Engineer: The target is the type VI secretion system lipoprotein TssJ from an unclassified Variovorax, possibly just one domain of it: MTTVAVSLTAGPDANPDARGRASPLTVRVYALKSPGPFEGADFFSLFEKDQATLGAELVQREEVLLRPGESKKLDFNLPPDAKAIGVMAAFRDLDRARWREVRPVTTGKAQSLDVLLGARQMRIDAK

The starting nanobody, numbered sequentially along its chain, is: DVQLVESGGGLVQPGGSLRLSCAASESIAGVYLMAWYRQGPGEQRELVAVITLSRRTYYADSVKGRFTISRDNAKNMVYLLMSNLRPEDTAVYYCNRDFEPPWGQGTQVTVSS

Analyst: Every structure and outcome here is predicted, and none is measured.

Engineer: Does the nanobody with Gly30→Phe in CDR1, plus Leu53→Gly and Arg56→Lys in CDR2, outperform the starting design?

Analyst: No, it is predicted to underperform. Neither has a reliable pose on the target, so contacts cannot explain why. The start remains the working design.

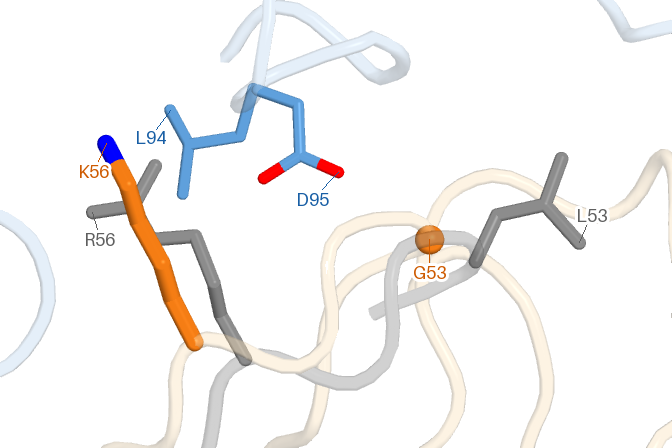
Arg56→Lys and Leu53→Gly near the target's Leu94 and Asp95, with old side chains gray, new ones orange and target residues blue. Throughout, dashed lines are the polar contacts of just the one model drawn; the text counts only contacts that most of the models share.

Engineer: Does binding go down after Tyr32→Gln in CDR1?

Analyst: Yes, predicted binding drops. A broad aromatic ring gives way to a flexible polar side chain, but neither version docks convincingly enough to show what is lost.

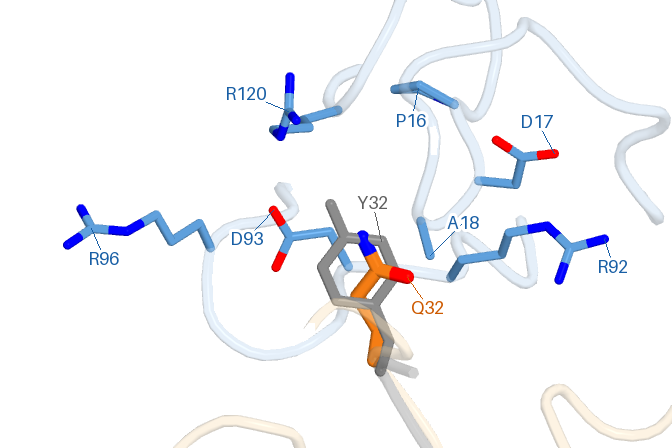
Tyr32→Gln with the target's Asp17, Ala18, Arg92, Asp93 and Arg120.

Engineer: Is Arg56→Lys alone likely to make the binder stickier?

Analyst: No, predicted binding is about unchanged, so Arg56 stays. Lysine keeps the positive charge and only grazes the target's Asp95. The earlier triple mutant's loss therefore probably involves its other mutations.

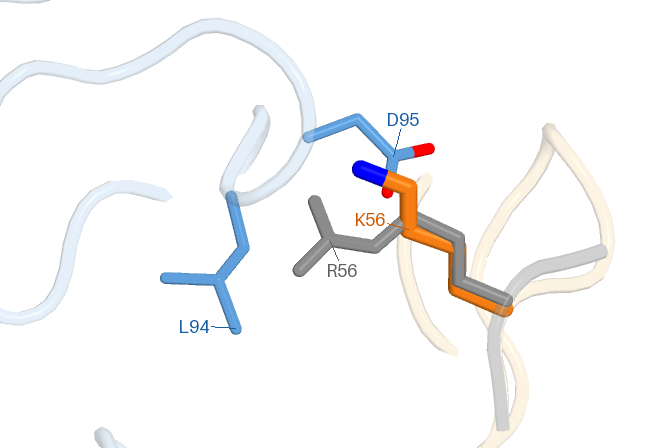
Arg56→Lys beside the target's Leu94 and Asp95.

Engineer: Can Tyr58→Thr in CDR2 out-bind the working design?

Analyst: No, it falls short in the prediction. Threonine keeps a hydroxyl but gives up the ring. With both placements uncertain, I cannot name a lost contact.

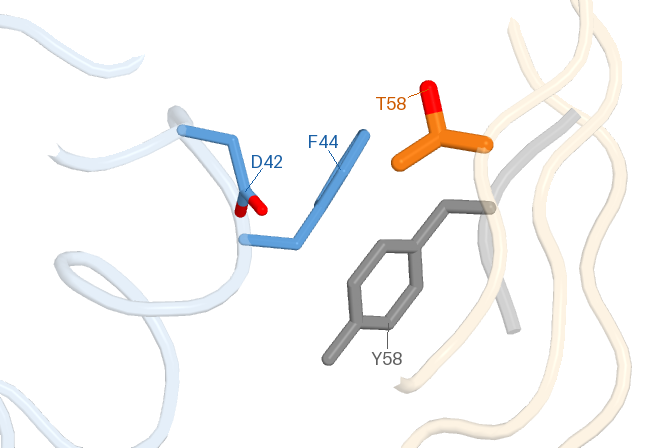
Tyr58→Thr near the target's Asp42 and Phe44.

Engineer: Would you say Leu33→Asn in CDR1 outperforms the working design?

Analyst: Yes, it is predicted to, and it becomes the working design. A well-defined pose emerges, with Asn33 hydrogen-bonding to the backbone of the target's Arg92. Leucine's side chain cannot make that bond, so the small amide plausibly helps anchor the loop.

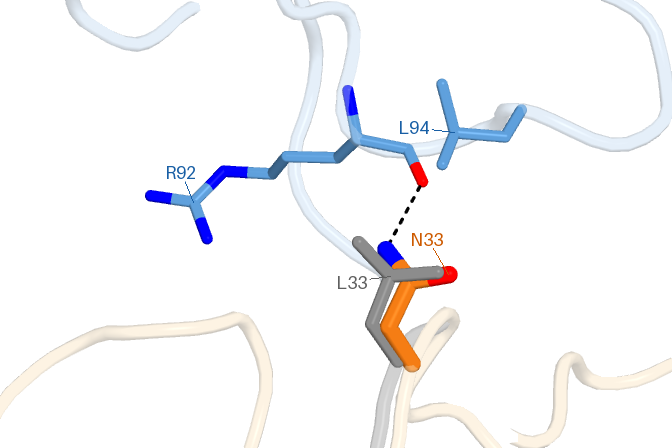
Leu33→Asn beside the target's Arg92 and Leu94.

Engineer: Does binding fall if we then make Asn33→Glu?

Analyst: Yes, predicted binding falls sharply, and the pose becomes uncertain. Glutamate is longer, charged and unable to donate a hydrogen bond, so it probably cannot replace asparagine against the backbone of the target's Arg92.

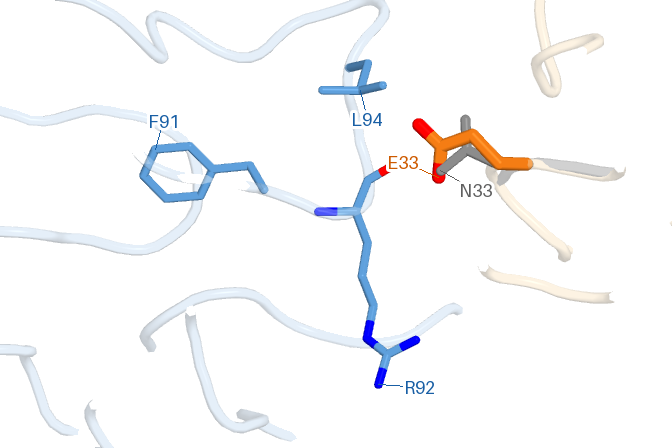
Asn33→Glu laid onto the earlier pose, with the target's Phe91, Arg92 and Leu94.

Engineer: Is Ser54→Gly in CDR2 likely to make it stickier?

Analyst: Yes, it is predicted to be stickier, and we carry it forward. Serine makes both side-chain and backbone hydrogen bonds to the target's Asp95, and glycine keeps only the latter. The binder's Phe99 also loses the target's Phe47, so contacts do not explain the gain. Glycine may let the loop turn with less strain.

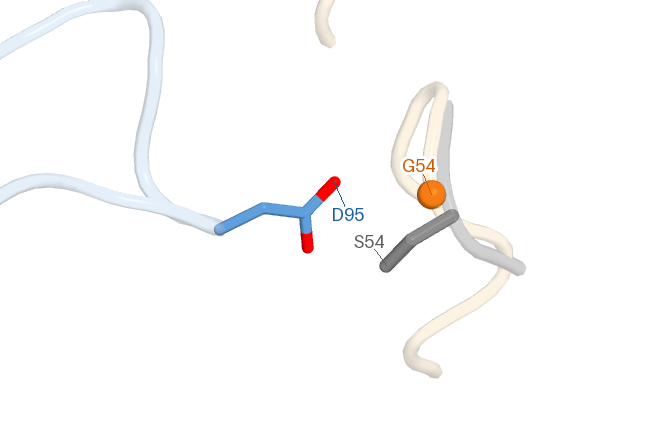
Ser54→Gly beside the target's Asp95.

Engineer: Can Tyr32→Val and Leu53→Arg, with Phe99→Ile in CDR3, beat the working design?

Analyst: No, the mutant is predicted to fall far short, with no dependable pose. In the working design, Tyr32 rests against the target's Asp17, Ala18, Arg92 and Asp93 and hydrogen-bonds to its Arg120. Leu53 only brushes the target's Asp95, while Phe99 meets its Phe44. Valine could hardly cover the tyrosine's reach, but the three mutations cannot be separated.

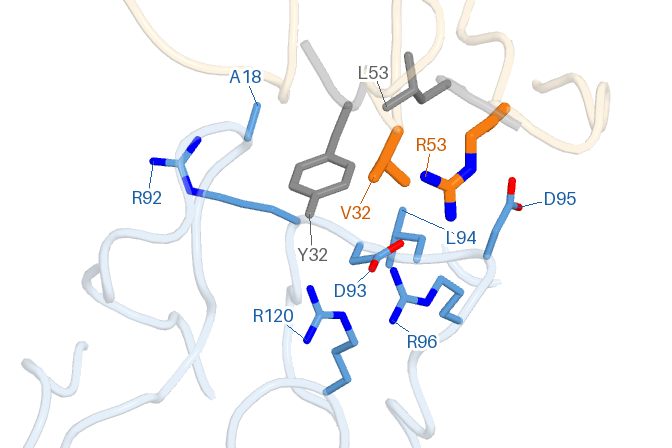
Tyr32→Val and Leu53→Arg with the target's Ala18, Arg92, Asp93, Asp95 and Arg120.

Engineer: Is it correct that Tyr58→Leu outperforms the working design?

Analyst: No, it is predicted to underperform. Tyrosine lies against the target's Asp42 and Phe44, whereas leucine reaches only Phe44. The binder's Ala60 gains contact with that Phe44, its Phe99 moves over to the target's Phe47, and its Arg56 stops leaning on the target's Asp95. Taken with the threonine result, this suggests position 58 favors a flat ring.

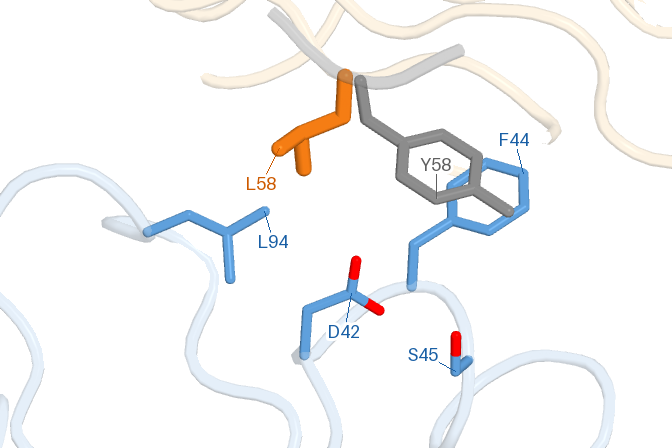
Tyr58→Leu beside the target's Asp42, Phe44 and Ser45.

Engineer: Does binding go down with Gly30→Asn, Tyr32→Ile and Tyr58→Phe together?

Analyst: Yes, predicted binding drops steeply, and no clear pose remains. Gly30 has only a glancing contact with the target's Ala18, and Phe58 keeps a ring. Losing Tyr32's packing and hydrogen bond is my main suspect, since every mutant replacing it fares worse, though this one does not isolate it.

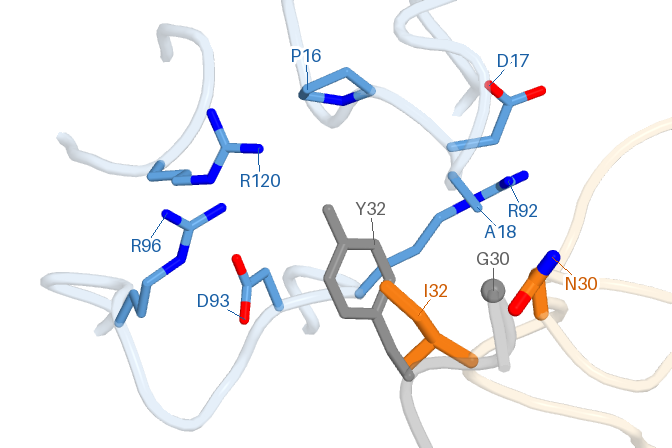
Tyr32→Ile and Gly30→Asn with the target's Asp17, Ala18, Arg92, Asp93 and Arg120.

Engineer: Is Thr52→Ile in CDR2 likely to make it stickier?

Analyst: No, it is predicted to be much less sticky. Isoleucine still touches the target's Asp95 but cannot hydrogen-bond to it as threonine does, and the backbone bond from the binder's Gly54 goes too. New contacts with the target's Glu48, Arg92 and Asp93 apparently cannot make up for covering a carboxylate with hydrocarbon.

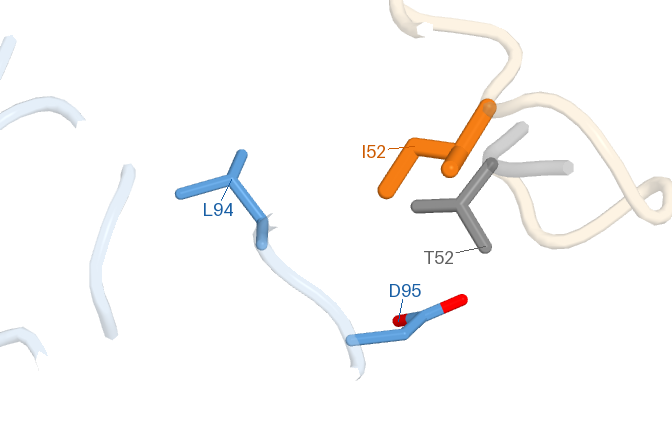
Thr52→Ile beside the target's Leu94 and Asp95.

Engineer: Can Leu53→Val, Tyr58→Phe and Phe99→Leu together out-bind the working design?

Analyst: Yes, the prediction says they can, and all three carry forward. Val53 still skims the target's Asp95, Phe58 keeps its hold on the target's Asp42 and Phe44, and Leu99 keeps that Phe44 too. Unchanged partners do not explain the gain, and no single mutation earns the credit. The hydroxyl at 58 does look dispensable.

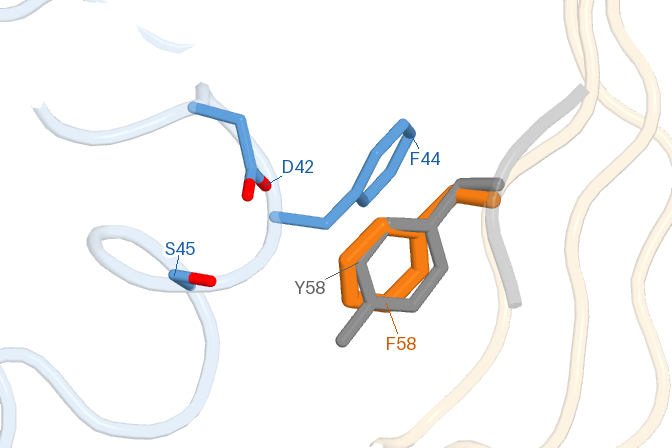
Tyr58→Phe beside the target's Asp42, Phe44 and Ser45.

Engineer: Would you say Glu100→Tyr in CDR3 outperforms this working design?

Analyst: No, it is predicted to do far worse. Glutamate forms a salt bridge with the target's Arg92, which neutral tyrosine cannot, and the mutant finds no convincing pose. In this loop, the ring seems to offer nothing in exchange.

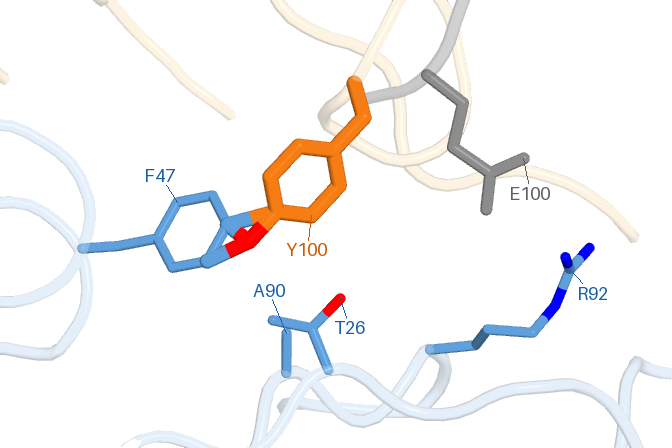
Glu100→Tyr with the target's Thr26, Phe47, Ala90 and Arg92.

Engineer: Does binding go down when Glu100→Tyr comes with Val31→Ile in CDR1 and Arg55→Gly in CDR2?

Analyst: Yes, predicted binding is far lower. The pose shifts, and Tyr100 lies against the target's Phe47 and Ala90 in place of the salt bridge. Ile31, like valine, scarcely meets the target's Ala18, and Gly55 just brushes its Asp95, where arginine has no lasting contact. Added packing by the binder's Tyr32 and Asp98 does not appear to compensate.

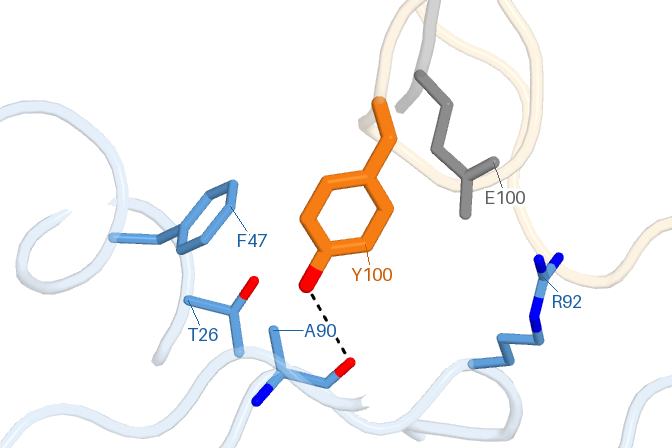
Glu100→Tyr with the target's Thr26, Phe47, Ala90 and Arg92.

Engineer: Is Val31→Ile alone likely to make it stickier?

Analyst: No, much less sticky, according to the prediction. Isoleucine presses more fully on the target's Ala18, and contacts appear with its Leu94, Glu48 and Lys49. However, the binder's Tyr32 loses the target's Asp17, Arg92 and Asp93. In this setting, the extra bulk may dislodge a more valuable neighbor.

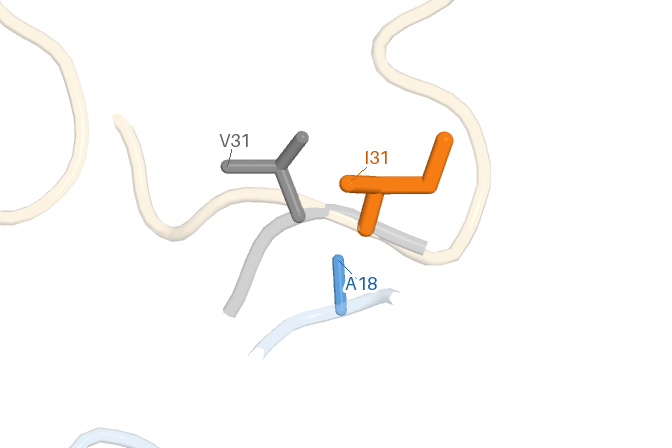
Val31→Ile beside the target's Ala18.

Engineer: Can Val31→Ile and Glu100→Tyr, with Pro101→Gly in CDR3, out-bind the working design?

Analyst: Yes, they are predicted to, giving a new working design. Tyr100 trades the salt bridge for hydrogen bonds to the backbone of the target's Thr26 and Ala90, and nestles against its Thr26 and Arg92. The binder's Asp98 gains a backbone hydrogen bond to that Arg92, while its Asn33 and Tyr37 pack against the target's Leu94 and Glu48, respectively. Ile31 only grazes the target's Ala18.

Neither proline nor glycine at 101 has a steady contact. Since the other two mutations each hurt alone, I infer that glycine frees CDR3 to seat the tyrosine, although Pro101→Gly is never tested by itself.

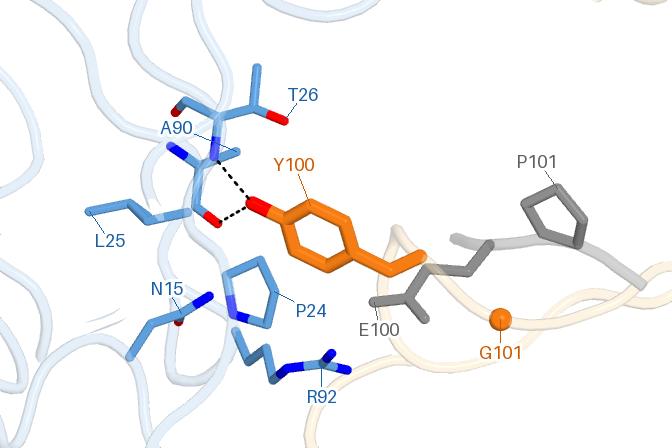
Glu100→Tyr and Pro101→Gly with the target's Pro24, Leu25, Thr26, Ala90 and Arg92.

Engineer: Is it correct that Gly54→His, Arg56→Gln and Tyr100→Asp together outperform that design?

Analyst: No, they are predicted to underperform badly, with no trustworthy pose. In the working design, Gly54's backbone and Arg56's salt bridge both hold the target's Asp95. Histidine may crowd that turn, glutamine drops the charge, and aspartate is probably too short to replace Tyr100's contacts. Any of these could contribute.

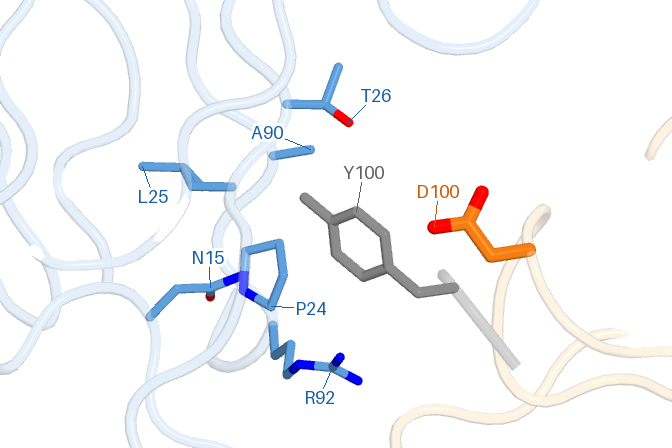
Tyr100→Asp laid onto the earlier pose, with the target's Leu25, Thr26, Ala90 and Arg92.

Engineer: Does binding go down after Tyr100→Trp?

Analyst: Yes, predicted binding goes down a long way. Tryptophan still lies against the target's Arg92 but loses the hydrogen bonds to its Thr26 and Ala90. The binder's Glu26 also loses a salt bridge with the target's Arg19, its Asn33 loses packing, and its Asp98 loses the backbone bond. The site seems to suit tyrosine's size and hydroxyl, rather than just any aromatic ring.

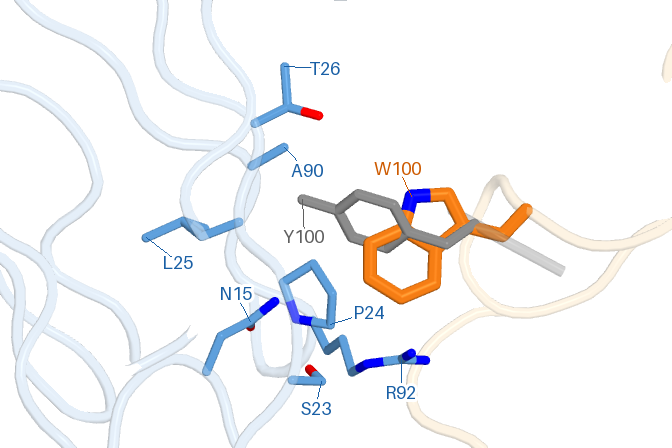
Tyr100→Trp with the target's Pro24, Leu25, Thr26, Ala90 and Arg92.

Engineer: Which design comes out best overall?

Analyst: The one carrying Val31→Ile, Leu33→Asn, Leu53→Val, Ser54→Gly, Tyr58→Phe, Phe99→Leu, Glu100→Tyr and Pro101→Gly. It is predicted to bind far better than the start, with a confidently modelled interface.

Its sequence is: DVQLVESGGGLVQPGGSLRLSCAASESIAGIYNMAWYRQGPGEQRELVAVITVGRRTFYADSVKGRFTISRDNAKNMVYLLMSNLRPEDTAVYYCNRDLYGPWGQGTQVTVSS

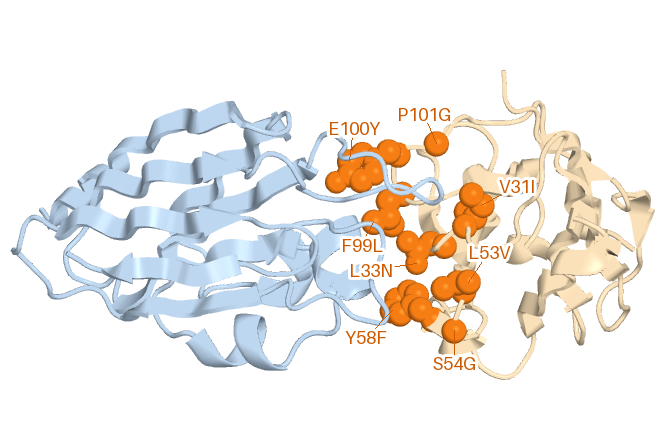
The whole final complex, with the target pale blue, the binder pale orange and side chains that differ from the start as orange spheres.

Engineer: What does this target want from a binder?

Analyst: The predictions favor surrounding the target's Arg92 with the binder's Tyr32, Asn33, Asp98 and Tyr100. That means tyrosines that both pack and hydrogen-bond, a small amide against the backbone, and an acid to meet the charge. For the target's Asp95, they favor a hydroxyl at binder position 52, glycine at 54 and a positive charge at 56.

The target's Phe44 suits hydrophobic cover from the binder's Leu47, Val50, Leu99 and an aromatic ring at 58, with Leu99 also reaching the target's Phe43, Phe47, Ala90 and Leu94. The binder's Glu26 and Tyr37 add polar links to the target's Arg19 and Glu48, respectively, though neither position is varied.

On the binder, the predictions argue against replacing Tyr32, removing the ring at 58, or placing glutamate at 33, isoleucine at 52 or tryptophan at 100. They favor Ile31 and Tyr100 only in combination with Gly101.